Q: What is the target, and where is its binding site?

A: It is a DinB family protein from Xanthocytophaga, possibly just one domain. The site lies along a helix near its C-terminus and takes in neighboring loops.

Q: These are the starting sequences.

Target: MQLQSLVQQLETIYNGEPWYGDSVLQKVNVITTKDAYYKVGPEVHCIAEIVAHMTIWRNALIQWLKGNDEYNVKFDSEEEWPPFRDVKGIGWESLKANLAQSQEDIIALLKNQPDTLLTKRMGPKQYTLKFLLEGIIEHDVYHLGQIGLLVRLAKMSIV

Binder, a 63-residue minibinder: NIELMIELLKEMNKWDFPGPSGDRELIAKLVNVVDNDGVTDVDLSEFLEAFREARRRRRRRRR

Modelled complex:
Amino acid sequence: MQLQSLVQQLETIYNGEPWYGDSVLQKVNVITTKDAYYKVGPEVHCIAEIVAHMTIWRNALIQWLKGNDEYNVKFDSEEEWPPFRDVKGIGWESLKANLAQSQEDIIALLKNQPDTLLTKRMGPKQYTLKFLLEGIIEHDVYHLGQIGLLVRLAKMSIV
Amino acid sequence: NIELMIELLKEMNKWDFPGPSGDRELIAKLVNVVDNDGVTDVDLSEFLEAFREARRRRRRRRR
Repeated sequence: MQLQSLVQQLETIYNGEPWYGDSVLQKVNVITTKDAYYKVGPEVHCIAEIVAHMTIWRNALIQWLKGNDEYNVKFDSEEEWPPFRDVKGIGWESLKANLAQSQEDIIALLKNQPDTLLTKRMGPKQYTLKFLLEGIIEHDVYHLGQIGLLVRLAKMSIV
Repeated sequence: NIELMIELLKEMNKWDFPGPSGDRELIAKLVNVVDNDGVTDVDLSEFLEAFREARRRRRRRRR
């Protein structure tokens, strides 16, 4: 019950109707490639970089759920935040598709699993599944705030 | 107004914990204002200070 409630929260944030604003899918489907790569400066991640980052953490959880406890994402590194050049090389449509696939894969792995899975520790830091899921849910909302602000900035710029 | 948005985004870039921070209400409030209301300079200043304070609190806590 608790696990499936968290899965439902992750689904709602991604493609449902969150009470606070737009879902992830609602936002990304109306963002142009130009706006997605709008880079304010080196200290501010663009929308495309944020979407790549969201996929990276989902993929880490997927690896850990599949039993690859050696899989690692090093904080404050290019593993967590790929360079802008690499993100640009992937392309906005591919970035959106990769995020969608990672979301689908997480849901499939967690569907019909018992609540006892929430206390299972995984990965090199031995985080519980509960900690990781609550983290992804909160980080999705956090990134929706960043994306919303970035869209506003991109639309204020002179083309 | 643009400078405040950039400063808030700079502060938000410093968020890098994989788990929950305990600041979900602040985060949800930001999203609500950005998506449903107009974002004023007063709002931006208040959010910037709130996110700075939240990060200071997290830095002081033991793991």

How do they fit together?

A: The binder's first two helices and their connecting loop lie against the target. All structures and binding outcomes here come from computation, not measurement. Each step alters the best design so far and is compared with it. Substitutions are always in the binder, and the residues they contact are the target's.

Q: What comes of Pro20→Gln and Gly22→Ile in the loop? The proline rests on Phe131 and Glu134, while the glycine grazes Glu138.

A: Predicted affinity falls, so the starting design stays. Ile22 reaches Tyr142, but Gln20 hardly touches the target, and binder Ser21 loses its backbone hydrogen bond to Glu138. Proline's rigidity or glycine's flexibility may shape this loop.

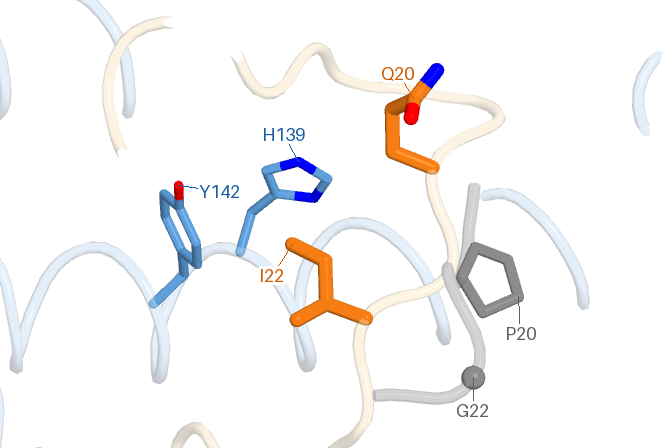
Pro20→Gln and Gly22→Ile near target His139 and Tyr142, with the old binder laid onto the new pose, old side chains gray, new ones orange and target residues blue. The close-ups each come from a single predicted structure, whose polar contacts are dashed; the text follows the consensus of the predictions, so the two can differ.

Q: And Glu11→Val with Asn13→His in the first helix? Glu11 brushes Tyr142; Asn13 hydrogen-bonds to the Glu43 backbone and touches Val44 and His45.

A: The pair is dropped because predicted affinity decreases. Val11 remains peripheral, and His13 bonds to His45 but gives up Glu43 and Val44. The ring may fit poorly beside that target loop.

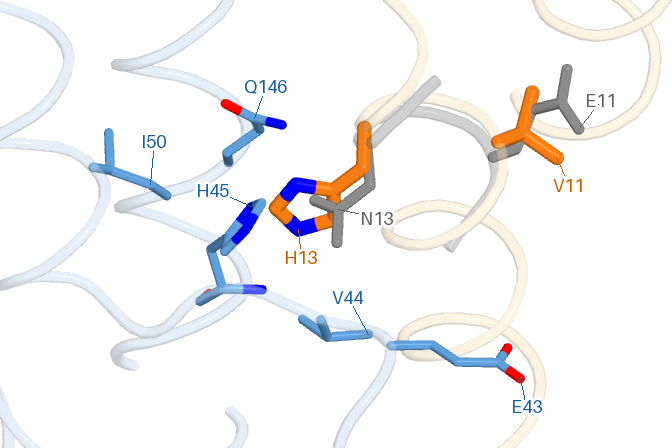
Asn13→His and Glu11→Val with target Glu43, Val44 and His45.

Q: Ile2 lies against Leu153 and Met156, and Leu30 skims Gly145. What about Ile2→Val with Leu30→Ile?

A: Predicted affinity falls sharply, and neither is kept. Val2 retains both partners, Ile30 has no steady contact, and binder Met5 loses Met156. These small shifts don't explain so large a drop.

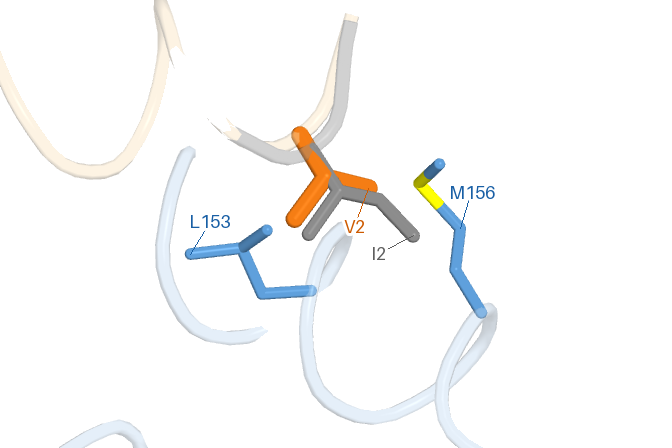
Ile2→Val beside target Leu153 and Met156.

Q: Next come Arg24→Ile and Asp37→Ser. Arg24 hydrogen-bonds to Gln9, and Asp37 barely reaches Arg152.

A: Predicted affinity is essentially unchanged, so the starting design stands. Ile24 packs against Glu138 and Val141, with a backbone bond to Glu138, while Ser37's backbone bonds to Arg152. These may offset the lost Gln9 bond.

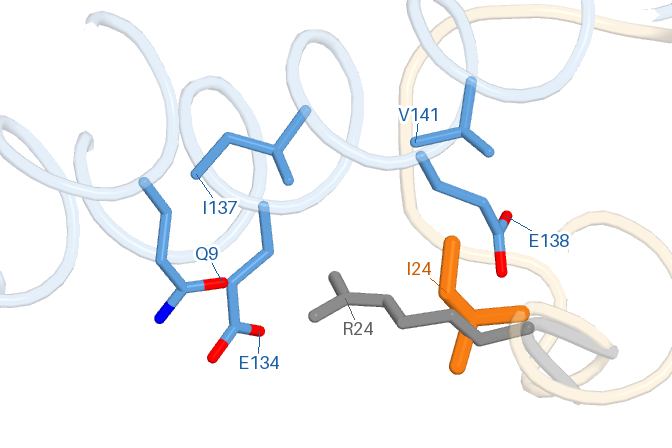
Arg24→Ile near target Gln9, Glu138 and Val141.

Q: How do Ile6→Gln and Val34→Asp fare? Ile6 touches Val40; Val34 sits on Gly148 and Leu149, its backbone bonded to Arg152.

A: A large decrease in predicted affinity rules them out. Gln6 still touches Val40, but Asp34 trades its contacts for Val151 and a salt bridge with target Lys27, and the binder's loop loses some of its hold. Polar groups probably suit these nonpolar surfaces poorly.

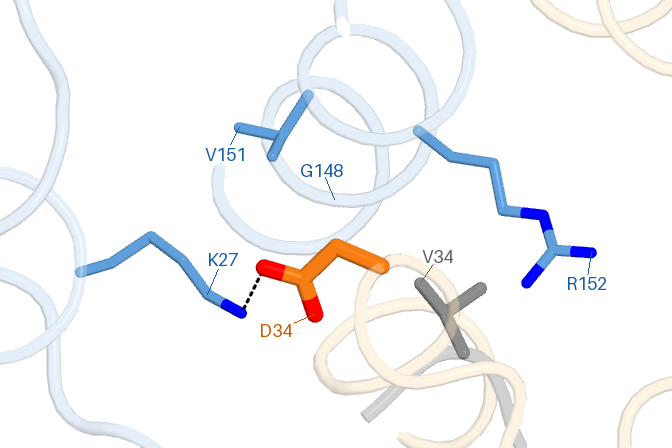
Val34→Asp near target Lys27, Gly148, Val151 and Arg152, with the old binder laid onto the new pose.

Q: What of Glu11→Met with Val31→Thr? Glu11 is at the edge of Tyr142, and Val31 nestles against Tyr20, Val141 and Leu144.

A: Predicted affinity decreases, and both are discarded. Met11 adds little. Thr31 hydrogen-bonds to the backbone of Val141 and Gly145 but leaves Tyr20, so a hydroxyl may be a poor trade in this greasy spot.

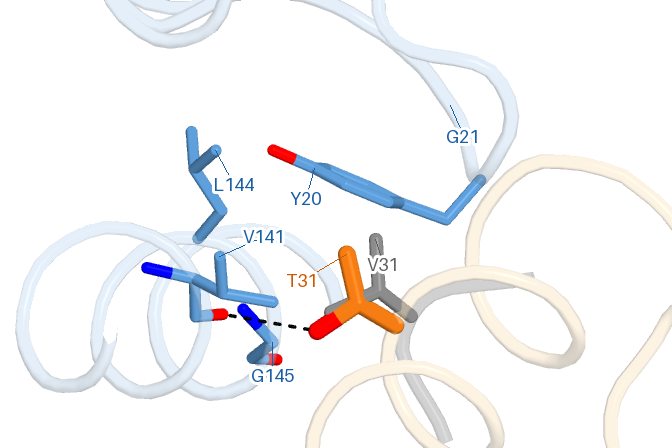
Val31→Thr among target Tyr20, Val141, Leu144 and Gly145.

Q: Suppose Asn13→Ser joins Trp15→Lys. Asn13 meets Glu43, Val44 and His45, and Trp15 leans on Tyr142.

A: Predicted affinity holds level, and the pair is not adopted. Ser13 makes only glancing contact. Lys15 lies along His139 and Tyr142 and forms a salt bridge with Glu138, which may compensate.

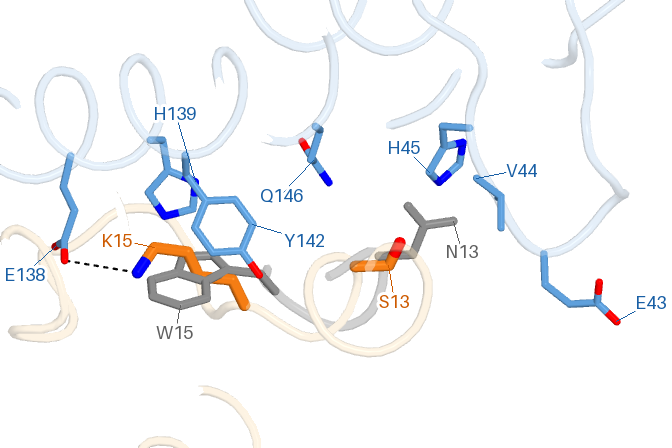
Asn13→Ser and Trp15→Lys with target Glu43, His45, Glu138 and Tyr142.

Q: What if Asn13→Ser, at that same target loop, comes with Asn32→Tyr? Asn32 touches Tyr20, and their backbones share a hydrogen bond.

A: Predicted affinity rises, making this the best design so far. Ser13 bonds to the His45 backbone, and Tyr32 exchanges the backbone bond for packing on both Trp19 and Tyr20. Aromatic contact plausibly helps, though neither substitution is tested alone.

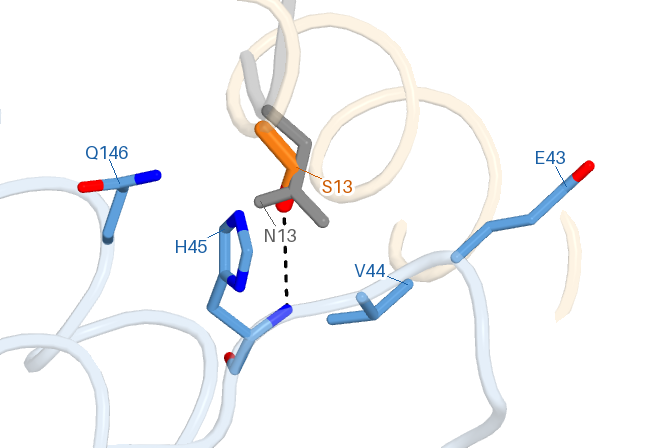
Asn13→Ser beside target Glu43, Val44 and His45.

Q: How about Trp15→Tyr and Asp35→Leu? Trp15 now bonds to His139 and packs against it and Tyr142. Asp35 touches Gly21, forms a salt bridge with target Lys27 and bonds to the backbone of Asp22, despite their like charges.

A: Predicted affinity falls steeply, so both are left behind. Tyr15 keeps the packing but bonds to Glu138 instead. Leu35 touches Gly21 and Lys27 without the polar bonds. Either loss could matter.

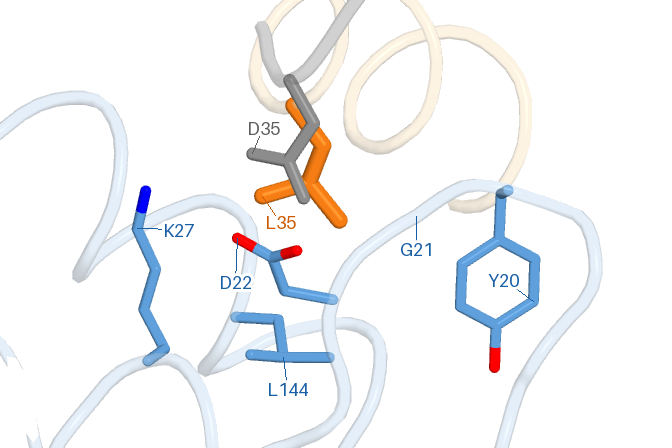
Asp35→Leu near target Gly21, Asp22 and Lys27.

Q: And Ala28→Glu with Asp35→Leu? Ala28 touches Trp19, and Asp35 has its bonds to Asp22 and Lys27.

A: There is little change in predicted affinity, and neither is retained. Glu28 spans Trp19 and Tyr20, while Leu35 touches Gly21, Lys27 and Leu144. This hints that Tyr15 was the previous step's problem, unless Glu28 masks a cost of Leu35.

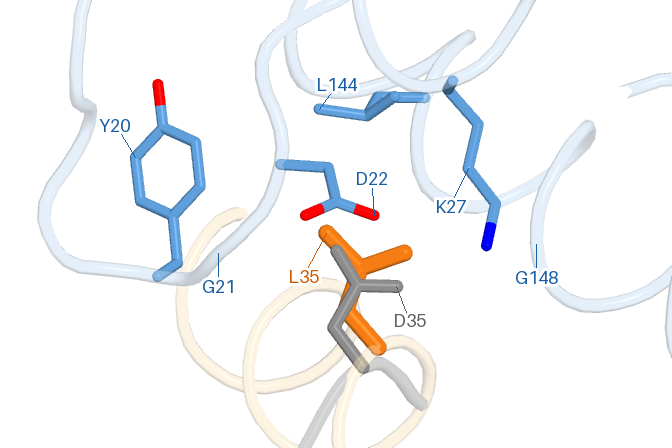
Asp35→Leu with target Asp22, Lys27 and Leu144.

Q: Leu8 rests on Leu149, and Asn36 bonds to the Tyr20 backbone. What follows from Leu8→Tyr and Asn36→Gly?

A: Predicted affinity decreases greatly, and the pair is rejected. The model cannot place this binder reliably, so its contacts are unknown. Tyrosine might crowd the interface, or glycine might loosen the second helix.

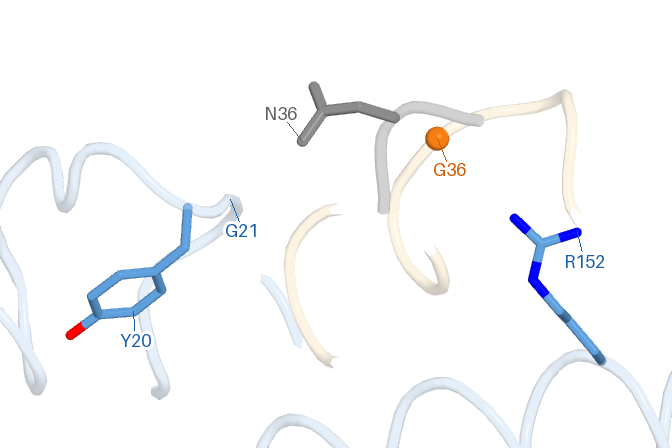
Asn36→Gly near target Tyr20, Gly21 and Arg152.

Q: What happens with Ala28→Glu and Arg62→Asn? Ala28 contacts Trp19, while Arg62, in the tail, has no lasting partner.

A: Predicted affinity increases, and both enter the best design so far. Glu28 adds Tyr20, probably through the carbon stretch of its longer side chain. Asn62 stays off the target, but an indirect effect is possible, so the credit cannot be assigned.

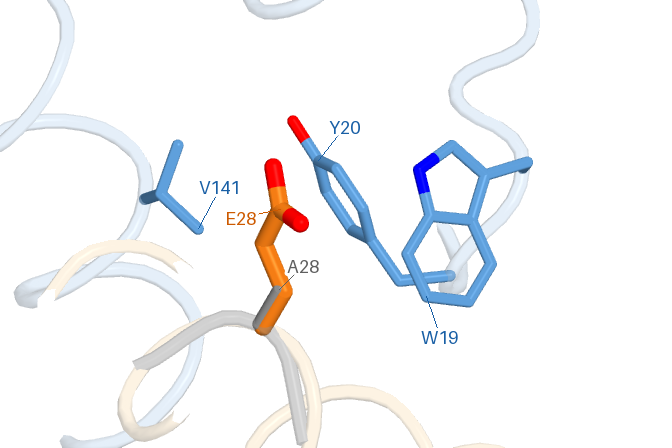
Ala28→Glu beside target Trp19, Tyr20 and Val141.

Q: Now Gly19→Tyr and Leu30→Phe. Gly19 lightly touches Phe131, Gly135, Glu138 and His139, and Leu30 grazes Gly145.

A: Predicted affinity barely moves, so neither carries forward. Tyr19 packs among Phe75, Tyr127, Phe131 and Leu132, and Phe30 covers Gly145. However, binder Pro18 loses Tyr127 and binder Val34 loses Leu149, so the rings may largely displace existing packing.

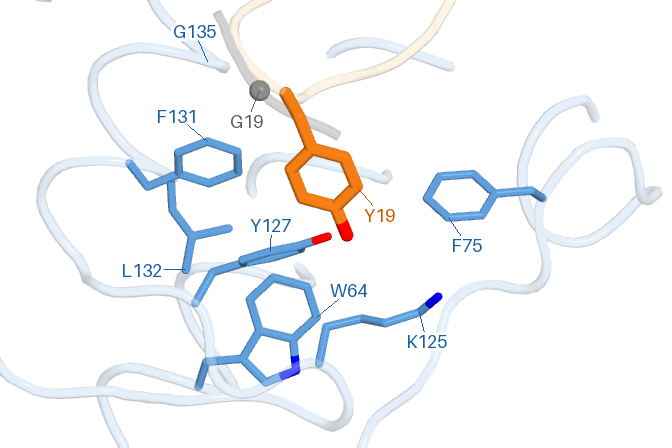
Gly19→Tyr among target Phe75, Tyr127, Phe131 and Leu132.

Q: What do Gly22→Ile and Ile27→Lys do? Gly22 just brushes Glu138, and Ile27 packs against Glu138, Val141 and Tyr142.

A: They bring a steep fall in predicted affinity and are set aside. Ile22 takes up Glu138 and Tyr142, while the binder's Lys27 shifts to Trp19. Contacts along the first helix and loop also go, suggesting a disturbed fit.

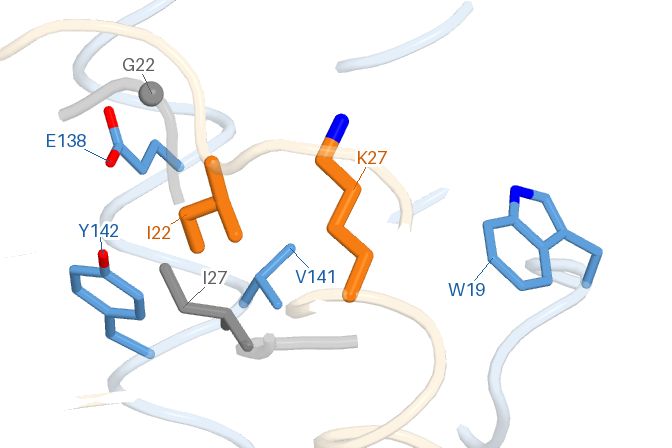
Ile27→Lys and Gly22→Ile with target Trp19, Glu138, Val141 and Tyr142.

Q: And Ile27→Lys with Asp35→Leu, replacing that same packing and the bonds to target Asp22 and Lys27?

A: Predicted affinity decreases, so these go no further. The new lysine keeps Tyr142 and forms a salt bridge with Glu138, while Leu35 touches target Lys27 and Leu144. In both steps the lysine loses Val141, which suggests that position 27 prefers a hydrophobic side chain.

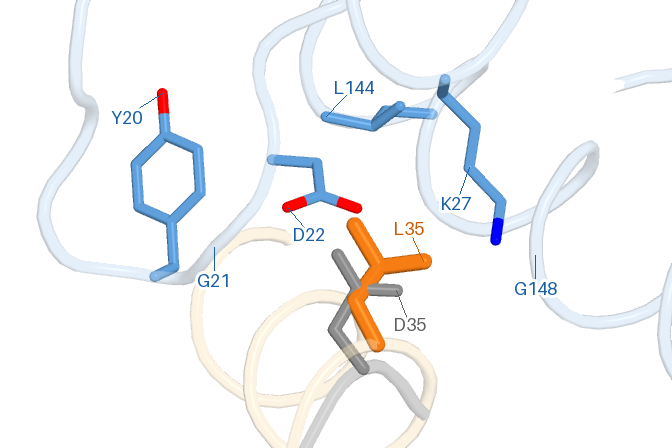
Asp35→Leu beside target Asp22, Lys27 and Leu144.

Q: What about Glu11→Phe, at the fringe of Tyr142, and Arg24→Met, replacing the residue bonded to Gln9?

A: Predicted affinity stays about the same, as does the best design so far. Phe11 hardly engages, and Met24 lies on Ile137, Glu138 and Val141. As with isoleucine there, packing seems able to replace the hydrogen bond.

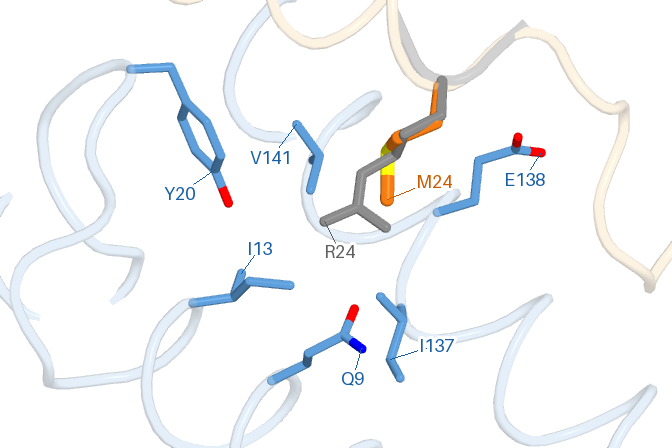
Arg24→Met near target Gln9, Ile137, Glu138 and Val141.

Q: Consider Glu11→Tyr and Met12→Asn. Glu11 skims Tyr142; Met12 packs on Tyr142 and Gln146, its backbone bonded to Tyr142.

A: Predicted affinity falls a long way, and both are abandoned. Tyr11 gains packing and a backbone bond with Tyr142, but Asn12 keeps only its backbone bond. Other first-helix contacts disappear, perhaps because short, polar asparagine cannot fill methionine's space.

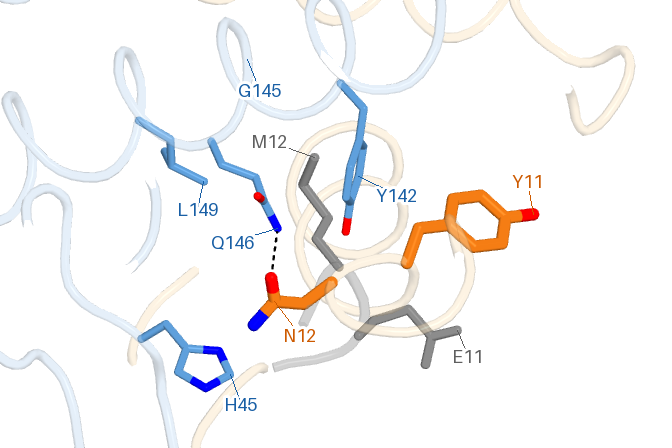
Met12→Asn and Glu11→Tyr with target Tyr142 and Gln146.

Q: How do Met5→Ser and Glu28→Lys turn out? Met5 touches Leu149, Arg152, Leu153 and Met156, and Glu28 spans Trp19 and Tyr20.

A: With predicted affinity decreasing, neither is taken up. Ser5 reaches only Leu153, and Lys28 only Tyr20. Serine is probably too small for this largely hydrophobic patch, though the charge reversal may contribute.

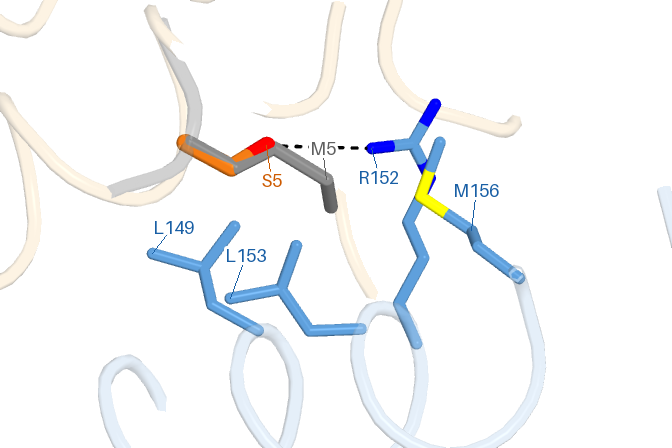
Met5→Ser near target Leu149, Arg152, Leu153 and Met156.

Q: And Lys10→Arg with Val31→Ala? Lys10 touches Val44 and forms a salt bridge with Glu43; Val31 sits against Tyr20, Val141 and Leu144.

A: Predicted affinity is much as before, so they are not kept. Arg10 preserves the salt bridge, and Ala31 retains only Tyr20. Considered alongside threonine, this suggests position 31 tolerates shrinking better than added polarity.

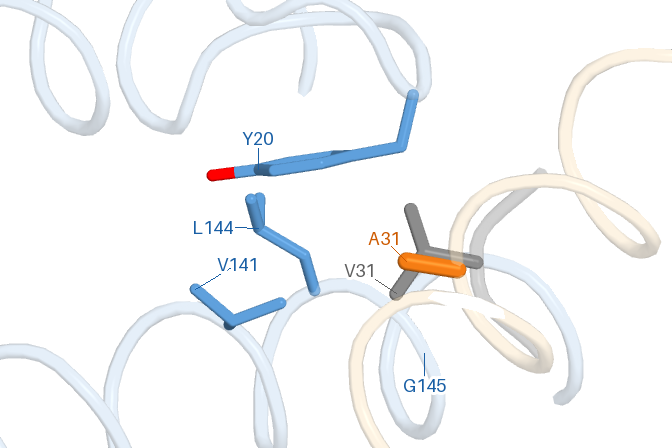
Val31→Ala with target Tyr20, Val141 and Leu144.

Q: Which design is best overall?

A: It carries Asn13→Ser, Ala28→Glu, Asn32→Tyr and Arg62→Asn. Its predicted affinity is higher than the starting design's, and its interface is modelled with confidence.

Its sequence is: NIELMIELLKEMSKWDFPGPSGDRELIEKLVYVVDNDGVTDVDLSEFLEAFREARRRRRRRNR

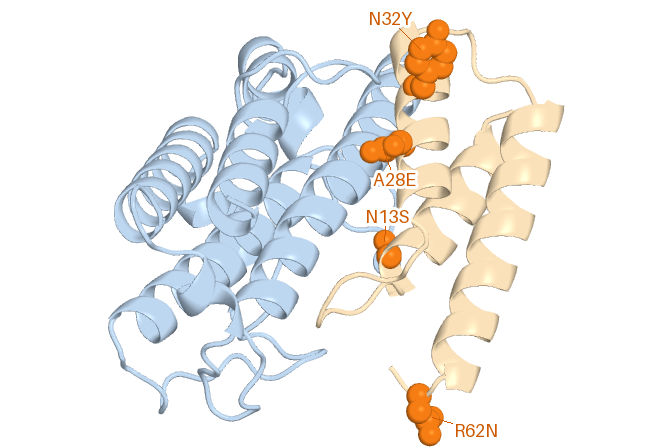
The whole final complex, with the target pale blue, the binder pale orange and side chains that differ from the start as orange spheres.

Q: What does this target want from a binder?

A: Substitutions came in pairs, so preferences at single positions are inferences. The predictions favor hydrophobic side chains at binder positions 2, 5, 6, 8, 9 and 12, covering target Val40, Val44 and the helix from Tyr142 to Met156. Beside them go a positive charge at 10 for target Glu43 and a small polar residue at 13.

In the binder's loop, they favor keeping Trp15, Pro20 and Gly22, with Ser21 bonding to target Glu138. The second helix does best with nonpolar residues at 27, 31 and 34, and with Glu28 and Tyr32 against target Trp19 and Tyr20. Binder position 24 appears flexible.

The predictions argue against polar or charged replacements in the hydrophobic core of the interface, even when these gain a hydrogen bond or salt bridge, and against bulk that disturbs the loop's fit.